# Designing an antibody Fv against a bacterial monooxygenase

An arginine on a helix, with a charged tip and a long aliphatic stem, marks this site on the target, a bacterial antibiotic biosynthesis monooxygenase. Every structure and outcome here is computed, and no binding has been measured.

Target sequence: MTNVDVVEVTKFETRSGEEELFRRGMEAGLPILVRQEGYISHEFGTDLDQPLTYWLTVHWQTLQHHTEGFQKSADFQAFVANFRPYLTRPASLSHFSPE

Starting Fv: VH: EVQLVESGGGLVQPGGSLRLSCAASGFTFDKDFMHWVRQAPGKGLEWVASIFTGDGKQYYADSVKGRFTISADTSKNTAYLQMNSLRAEDTAVYYCARQPGYNIYTDYYEKFYWGQGTLVTVSS VL: DIQMTQSPSSLSASVGDRVTITCRASQDIYNFLAWYQQKPGKAPKLLIYSASTLQSGVPSRFSGSRSGTDFTLTISSLQPEDFATYYCQQNYGTPFALTFGQGTKVEIK

Predicted complex (target, then binder):
């Protein structure tokens, strides 16, 4: 039986002048993310082509751990509260299964 | 249209118990904060308790911890507030309020929706 | 915890007056503030959200503004139906503990 992890890819766009606040908010929230059931790993980084743009990728054991577990939890509310004030538009979300 | 209807208020003696209900329509519980907020006669609004319907996590004001229990039944689309060991200072109109959980993936503001309130009177 | 300090606690005004009510947050809450109107025996009614955005159906004589942690509700020309109590409410901190201002009662002079 082959296990296939799922990769969440989330893009954030921040308000000019609030980049450090956003980064600190994400860093403060990441301890919540890493303790979630089904969490495997993540990377957080700056987009090299688009200003004010950041990426979070998260490897999950299953899609449901992200969409049914974390996203439906009070922990998700606490996680996003750390950085949602600094977003200029909705975060872009995709999932893919590694080949 | 989102609607919230509270029920279960009434007159009760100190030390007594009462259970409030908040029946919701116009949406189905999913990822919502359901709040109880009370207002004593001539006073301001005071938060009492909240429940997140996504995972059932509960939150209480210090003034009611250990005496009140908030719950939700998603199959009945109803939130509840069980009030035990009632005191005169618990006398108030109790409002149910809905706050949609934060959704950072859509352009959505988490505005509150309020019920009409139900009166609880704690008196000898 | 975030504290909201609302002032004044009451005021008297005449129809046609310009009325100003303020709330101060104990820490930066950005634009995550709402204003409510409440009449006796009624639930609070949302007037303003996101500090300055007027709720649908609310008369344009109501406006909200922000300067740092200071928030202002203004009624440009008071009408008879505006005699009520007004509350601010922050929507920035943890969603687990709601914080309201103490309220401002606007009474007929």
């Amino acid at each position: 039986m082959t296990n296939v992890d799922v990769v969440e890819v989330t893009k954030f766009e921040t308000r000019s002048g609030e980049e450090e606040l956003f980064r600190r908010g994400m860093e403060a929230g990441l301890p919540i993310l890493v303790r979630q059931e089904g969490y495997i790993s993540h990377e957080f980084g700056t987009d090299l082509d688009q200003p004010l743009t950041y990426w979070l990728t998260v490897h999950w054991q299953t899609l449901q751990h992200h969409t049914e577990g974390f996203q439906k939890s009070a922990d998700f509310q606490a996680f996003v509260a750390n950085f949602r004030p600094y977003l200029t538009r909705p975060a872009s979300l995709s999932h893919f299964s590694p080949e | 249209e989102v609607q919230l209807v509270e029920s279960g208020g009434g007159l009760v003696q100190p030390g007594g118990s009462l259970r409030l209900s908040c029946a919701a329509s116009g949406f189905t519980f999913d990822k919502d904060f359901m709040h109880w907020v009370r207002q004593a006669p001539g006073k301001g609004l005071e938060w009492v308790a909240s429940i997140f319907t996504g995972d059932g996590k509960q939150y209480y004001a210090d003034s009611v911890k250990g005496r009140f229990t908030i719950s939700a039944d998603t199959s009945k689309n109803t939130a509840y507030l069980q009030m035990n060991s009632l005191r005169a200072e618990d006398t108030a109109v109790y409002y149910c309020a809905r706050q949609p959980g934060y959704n950072i993936y859509t352009d959505y503001y988490e505005k509150f929706y309020w019920g009409q309130g139900t009166l609880v009177t704690v008196s000898s | 915890d975030i504290q909201m300090t609302q002032s004044p606690s009451s005021l008297s005004a005449s129809v046609g007056d310009r009325v100003t009510i303020t709330c101060r947050a104990s820490q930066d809450i950005y634009n995550f503030l709402a204003w409510y109107q409440q009449k006796p025996g009624k639930a609070p009614k949302l007037l303003i959200y996101s500090a300055s955005t007027l709720q649908s159906g609310v008369p344009s004589r109501f406006s909200g503004s922000r300067s740092g942690t200071d928030f202002t509700l203004t009624i440009s020309s008071l009408q008879p139906e505006d005699f009520a109590t007004y509350y601010c409410q922050q929507n920035y901190g943890t969603p687990f503990a709601l914080t309201f201002g103490q309220g401002t009662k606007v009474e007929i002079k």

Binder residues carry the label HC (heavy chain) or LC (light chain), and numbering is sequential along each chain.

In the starting model that arginine, target R84, forms a salt bridge with HC E110. CDR-H1 and CDR-H2 cover the target from K72 to Q77, CDR-H3 reaches across to target A91 and L93, and the LC sits around target P85 and Y86. Each variant is built on and compared with the parent sequence, the best design so far.

## 1. HC G54R + HC D55G

HC G54R + HC D55G, both in CDR-H2, is predicted to weaken binding sharply, so the parent sequence stays. HC D55 rests against target S73 and A74 and hydrogen-bonds to the latter's backbone, whereas glycine keeps no steady contact. The new arginine also puts positive charge beside target K72. Either effect could explain the loss.

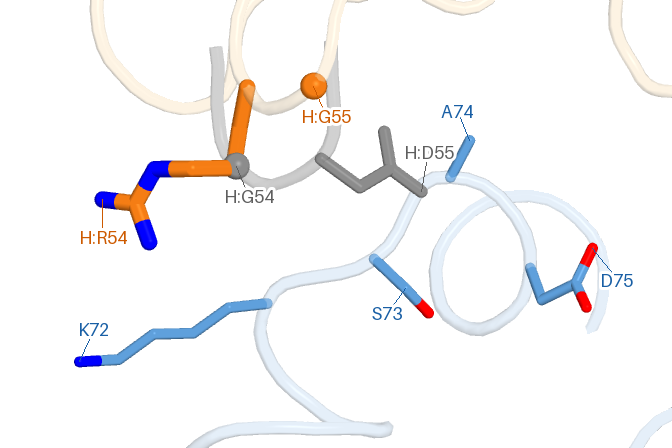
HC G54R + HC D55G, with old side chains in gray, new ones in orange, and target K72, S73, A74 and D75 in blue. These views use one predicted model apiece and draw its polar contacts as dashes; a bond that most other predictions lack is treated as absent in the text.

## 2. HC Y102I

The CDR-H3 swap HC Y102I is predicted to strengthen binding and enters the parent sequence. Isoleucine keeps the backbone hydrogen bond to target Q77 and the packing against V80, A81 and R84, while giving up tyrosine's hydrogen bond to R84 and its packing on Q77. Nearby, HC Y105 gains a hydrogen bond to target Q71. A compact aliphatic group probably fits this largely nonpolar helix face better than a ring.

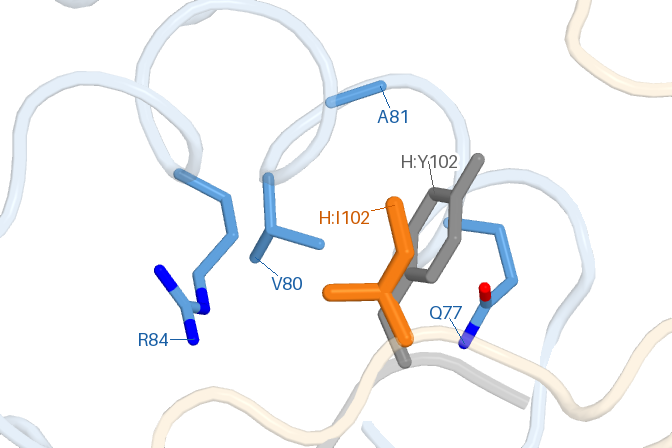
HC Y102I beside target Q77, V80, A81 and R84.

## 3. HC Y105F + LC Y92W

With HC Y105F + LC Y92W, the Fv is predicted to bind more weakly, and neither swap is kept. Without its hydroxyl, the CDR-H3 ring loses the hydrogen bond to target Q71 and its contact with F76, though it still meets A91 and L93. The CDR-L3 tryptophan reaches target P85, where tyrosine only grazes N82. The missing hydroxyl is a plausible cause, but the swaps are not separated.

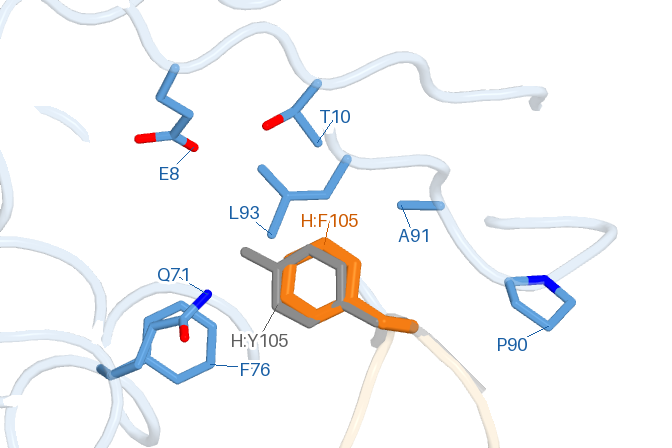
HC Y105F among target residues including Q71, F76, A91 and L93.

## 4. HC F52W + LC P95Y

HC F52W + LC P95Y is predicted to be very harmful and is dropped. In the parent sequence, HC F52 in CDR-H2 lies against target S73, A74 and Q77, and LC P95 in CDR-L3 touches target A78. The variant cannot be placed reliably, so its contacts are unknown. Crowding by the larger rings is one possibility.

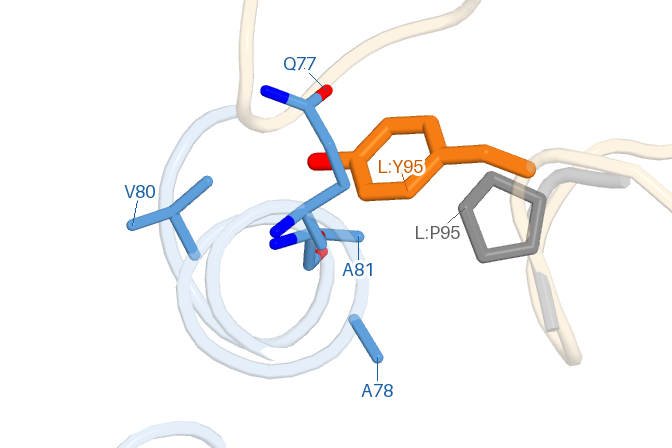
LC P95Y, overlaid on the earlier pose, near target Q77, A78, V80 and A81.

## 5. HC F52Y + HC I102F

Much weaker binding is predicted for HC F52Y + HC I102F, leaving the parent sequence unchanged. HC Y52 meets target S73, A74 and Q77 just as phenylalanine does. HC F102 keeps the isoleucine's contacts and adds packing against target Q77. The contacts do not explain the drop.

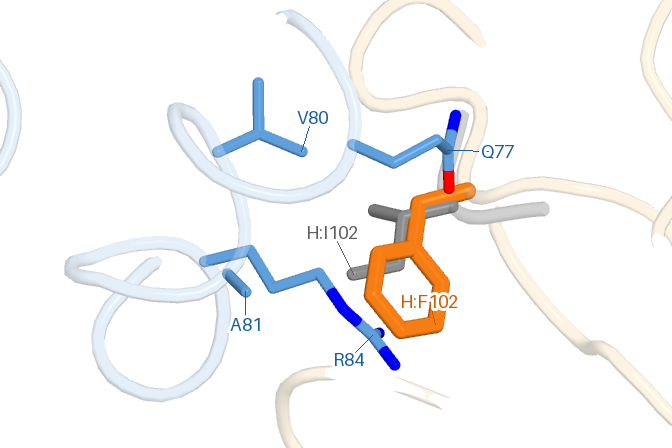
HC I102F with target Q77, V80, A81 and R84.

## 6. HC F33Y + HC D55L

The pair HC F33Y + HC D55L is predicted to weaken binding greatly and is set aside. Before the swaps, HC F33 in CDR-H1 touches target Q77, and HC D55 hydrogen-bonds to the backbone of target A74. A leucine side chain cannot make that bond, which may contribute, but the variant gives no dependable pose to check.

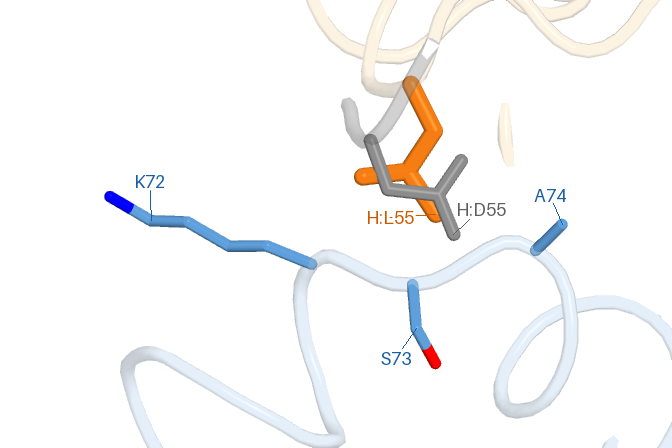
HC D55L next to target K72, S73 and A74.

## 7. HC I102F

On its own, HC I102F is predicted to be harmful, so isoleucine stays. The ring adds packing against target Q77, but HC Y105 loses its hydrogen bond to target Q71, suggesting that extra bulk nudges the loop. The loss is smaller than in variant 5, which implies that HC F52Y adds a cost there.

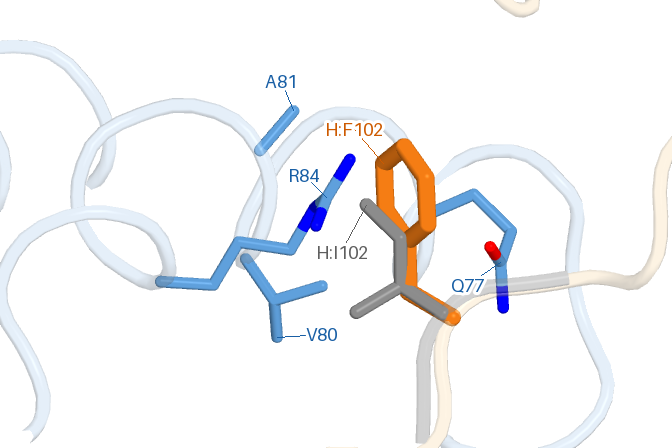
HC I102F facing target Q77, V80, A81 and R84.

## 8. HC Y105M

The HC Y105M variant is predicted to bind more weakly and is not carried forward. Tyrosine spans target F76, A91 and L93 while hydrogen-bonding to Q71; methionine reaches only L93. Together with variant 3, this suggests that hydrophobicity alone cannot replace a broad ring with a polar tip.

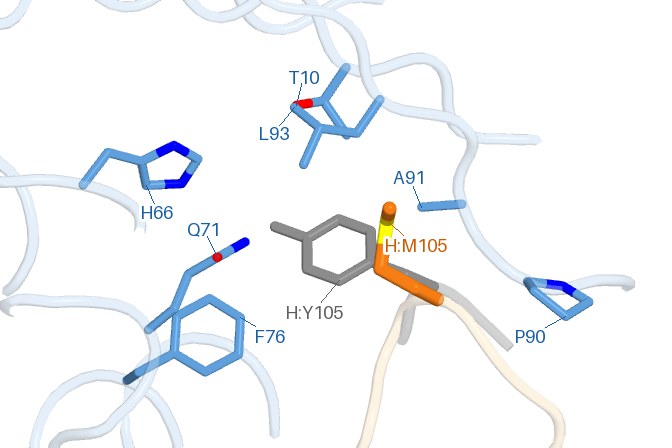
HC Y105M with target residues including Q71, F76, A91 and L93.

## 9. HC Y108G + LC F32Y

HC Y108G + LC F32Y is predicted to be helpful, and both swaps join the parent sequence. HC Y108 in CDR-H3 only brushes target R84, so glycine gives up little contact. In CDR-L1, the new tyrosine keeps phenylalanine's contact with target P85 and adds packing and a hydrogen bond to R84. The gain could come from these contacts, a more flexible CDR-H3, or both.

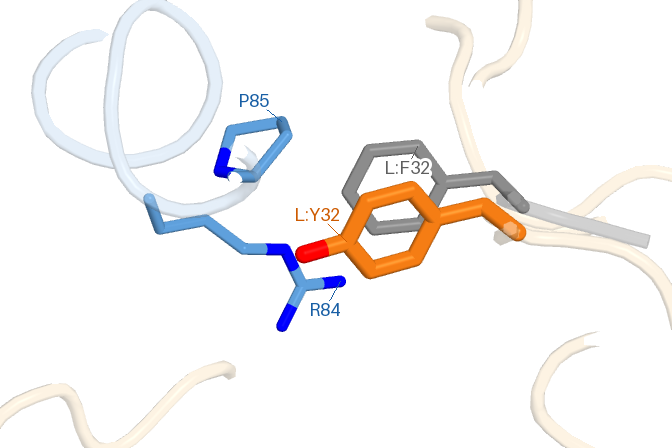
LC F32Y by target R84 and P85, with the old binder overlaid on the new pose.

## 10. HC K31D

HC K31D is predicted to be harmless but brings no clear gain, so lysine stays. Both side chains lie against target K72 from CDR-H1. Reversing the charge beside a lysine looks attractive, yet no salt bridge appears, and charge seems to matter little at this position.

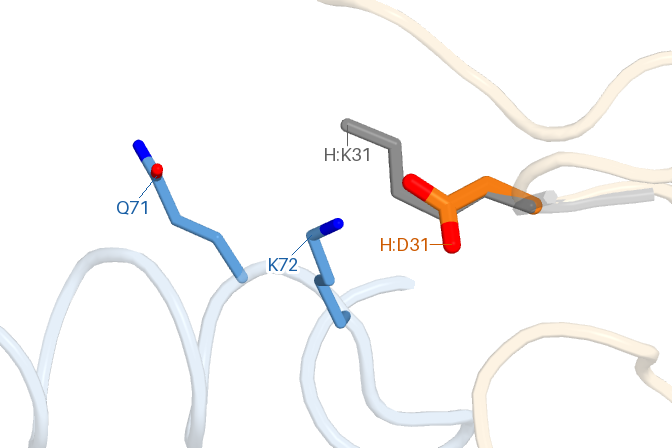
HC K31D alongside target Q71 and K72.

## 11. HC Y59W + HC I102F

Combining HC Y59W + HC I102F is predicted to weaken binding severely, and the parent sequence stands. The CDR-H2 tryptophan settles against target A74, which tyrosine scarcely reaches. HC F102 retains the isoleucine's contacts, but HC I104 loses its packing on target A91, and hydrogen bonds vanish from HC Y105 to target Q71 and from LC Y32 to target R84. The ring at HC 102 may again disturb its neighbors, though the tryptophan's share is unknown.

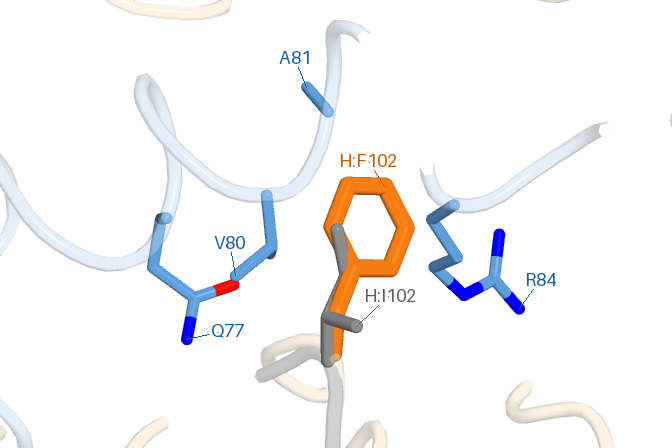
HC I102F against target Q77, V80, A81 and R84.

## 12. HC G101S

HC G101S, in CDR-H3, is predicted to be very harmful and is discarded. Serine presses against target Q77, which glycine hardly touches, but this alone does not explain so large a loss. The loop may need glycine's small size or its unusual backbone angles.

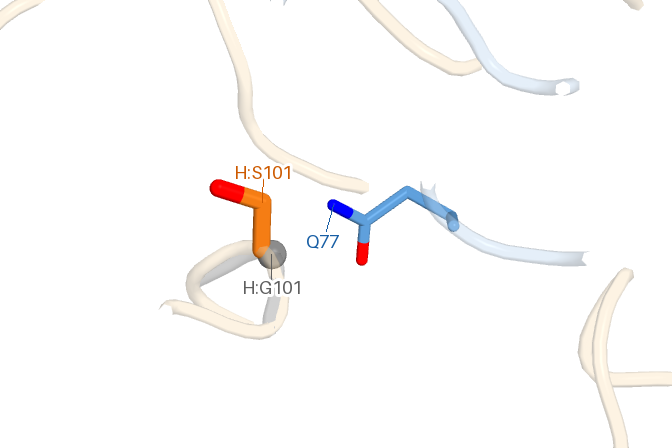
HC G101S beside target Q77.

## 13. HC I102R

With HC I102R, the Fv is predicted to bind far more weakly, so isoleucine remains. Arginine keeps the backbone bond to target Q77 and still touches V80 and A81, but no longer R84. LC Y32 also loses its hold on target R84, and HC I104 its packing on target A91. A long, positive side chain probably suits neither the nonpolar patch nor the target's adjacent arginine.

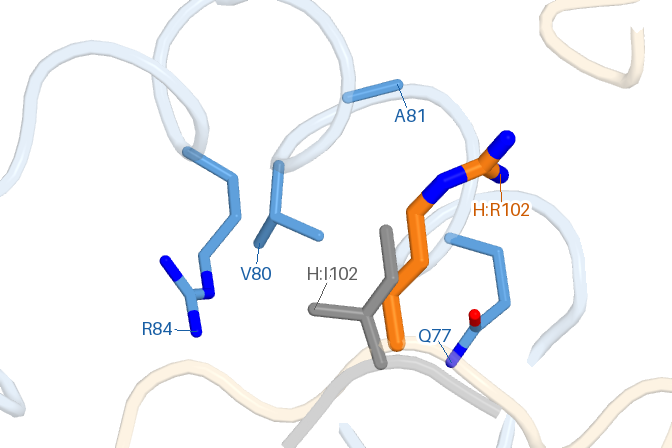
HC I102R near target Q77, V80, A81 and R84.

## 14. HC I102L + HC Y105D

HC I102L + HC Y105D is predicted to be strongly harmful and is not kept. Leucine lacks isoleucine's contact with target R84. The short, charged aspartate loses target Q71 and F76 and only skims P90, A91 and L93. The salt bridge from HC E110 to target R84 also breaks. Removing the tyrosine from a hydrophobic surface is a likely contributor, and leucine cannot be judged separately.

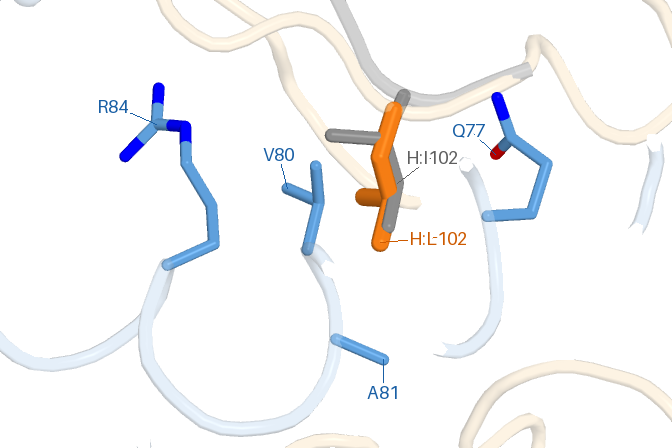
HC I102L with target Q77, V80, A81 and R84.

## 15. LC Y30M

The CDR-L1 swap LC Y30M is predicted to be roughly neutral, and the parent sequence keeps tyrosine. Methionine still lies against target P85 and Y86, trading a hydrogen bond to Y86 for contact with N82. LC Y32 shifts its hydrogen bond from target R84 to the backbone of A81. These exchanges may simply balance.

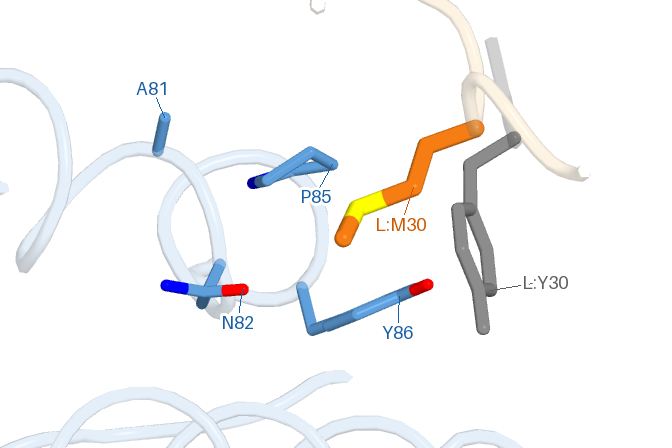
LC Y30M near target A81, N82, P85 and Y86, with the old binder overlaid on the new pose.

## 16. HC F33Y

Taken alone, HC F33Y is predicted to weaken binding and is left out. Either ring rests against target Q77, so the contacts offer no explanation. The added hydroxyl may lack room or a partner, a cost that could also apply in variant 6.

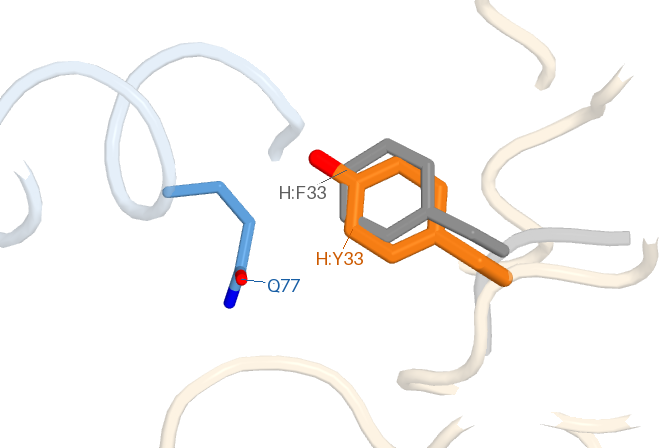
HC F33Y next to target Q77.

## 17. HC D107L

The HC D107L variant is predicted to bind more tightly and becomes the parent sequence. Aspartate at this CDR-H3 position touches only target P90, while leucine nestles among R84, L87, R89 and P90. It probably benefits from covering nonpolar surface, which arginine stems can also supply. Hydrogen bonds appear between the backbones of HC D55 and target K72, and from LC Y30 to target N82, although LC Y32 lets go of target R84.

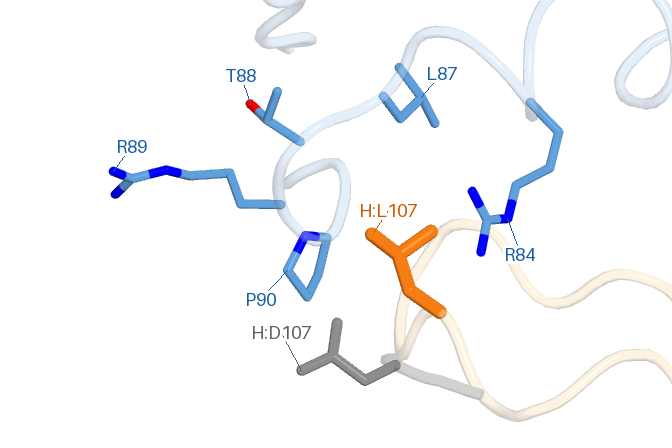
HC D107L among target R84, L87, T88, R89 and P90.

## What the target wants from a binder

The best design carries HC Y102I + HC D107L + HC Y108G + LC F32Y. It is predicted to bind far more tightly than the starting Fv, with a confidently modelled interface.

Final Fv: VH: EVQLVESGGGLVQPGGSLRLSCAASGFTFDKDFMHWVRQAPGKGLEWVASIFTGDGKQYYADSVKGRFTISADTSKNTAYLQMNSLRAEDTAVYYCARQPGINIYTLGYEKFYWGQGTLVTVSS VL: DIQMTQSPSSLSASVGDRVTITCRASQDIYNYLAWYQQKPGKAPKLLIYSASTLQSGVPSRFSGSRSGTDFTLTISSLQPEDFATYYCQQNYGTPFALTFGQGTKVEIK

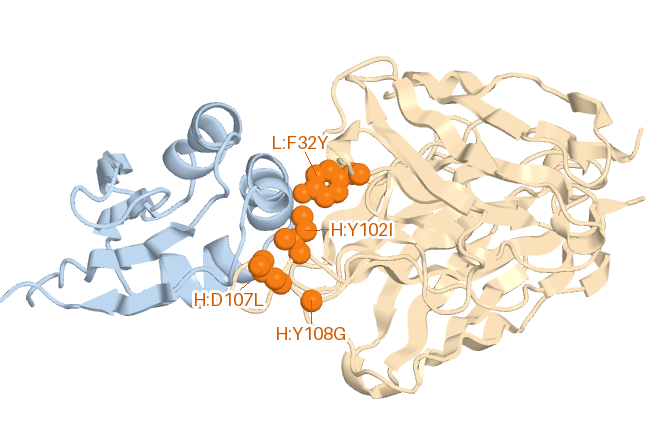
The whole final complex, with the target in pale blue, the binder in pale orange and side chains that differ from the start as orange spheres.

The predictions favor an interface carried by CDR-H3, with branched aliphatic side chains around target R84: HC I102 on target V80 and A81, and HC L107 toward target L87 and P90. HC 105 does best as tyrosine, covering target F76, A91 and L93 while bonding to Q71. HC I104, with its backbone bond to target A91, and HC E110, with its salt bridge, look important but are never swapped.

Around this core, the models prefer phenylalanine at HC 33 and HC 52, glycine at HC 101, and probably aspartate at HC 55, which is only changed in pairs. Tyrosine at LC 32 is favored together with glycine at HC 108, though its bond to target R84 appears dispensable. HC 31 and LC 30 tolerate the swaps tried.

The predictions argue against a ring or positive charge at HC 102, replacing the tyrosine at HC 105, and adding hydroxyls at HC 33, HC 52 or HC 101, all close to target Q77.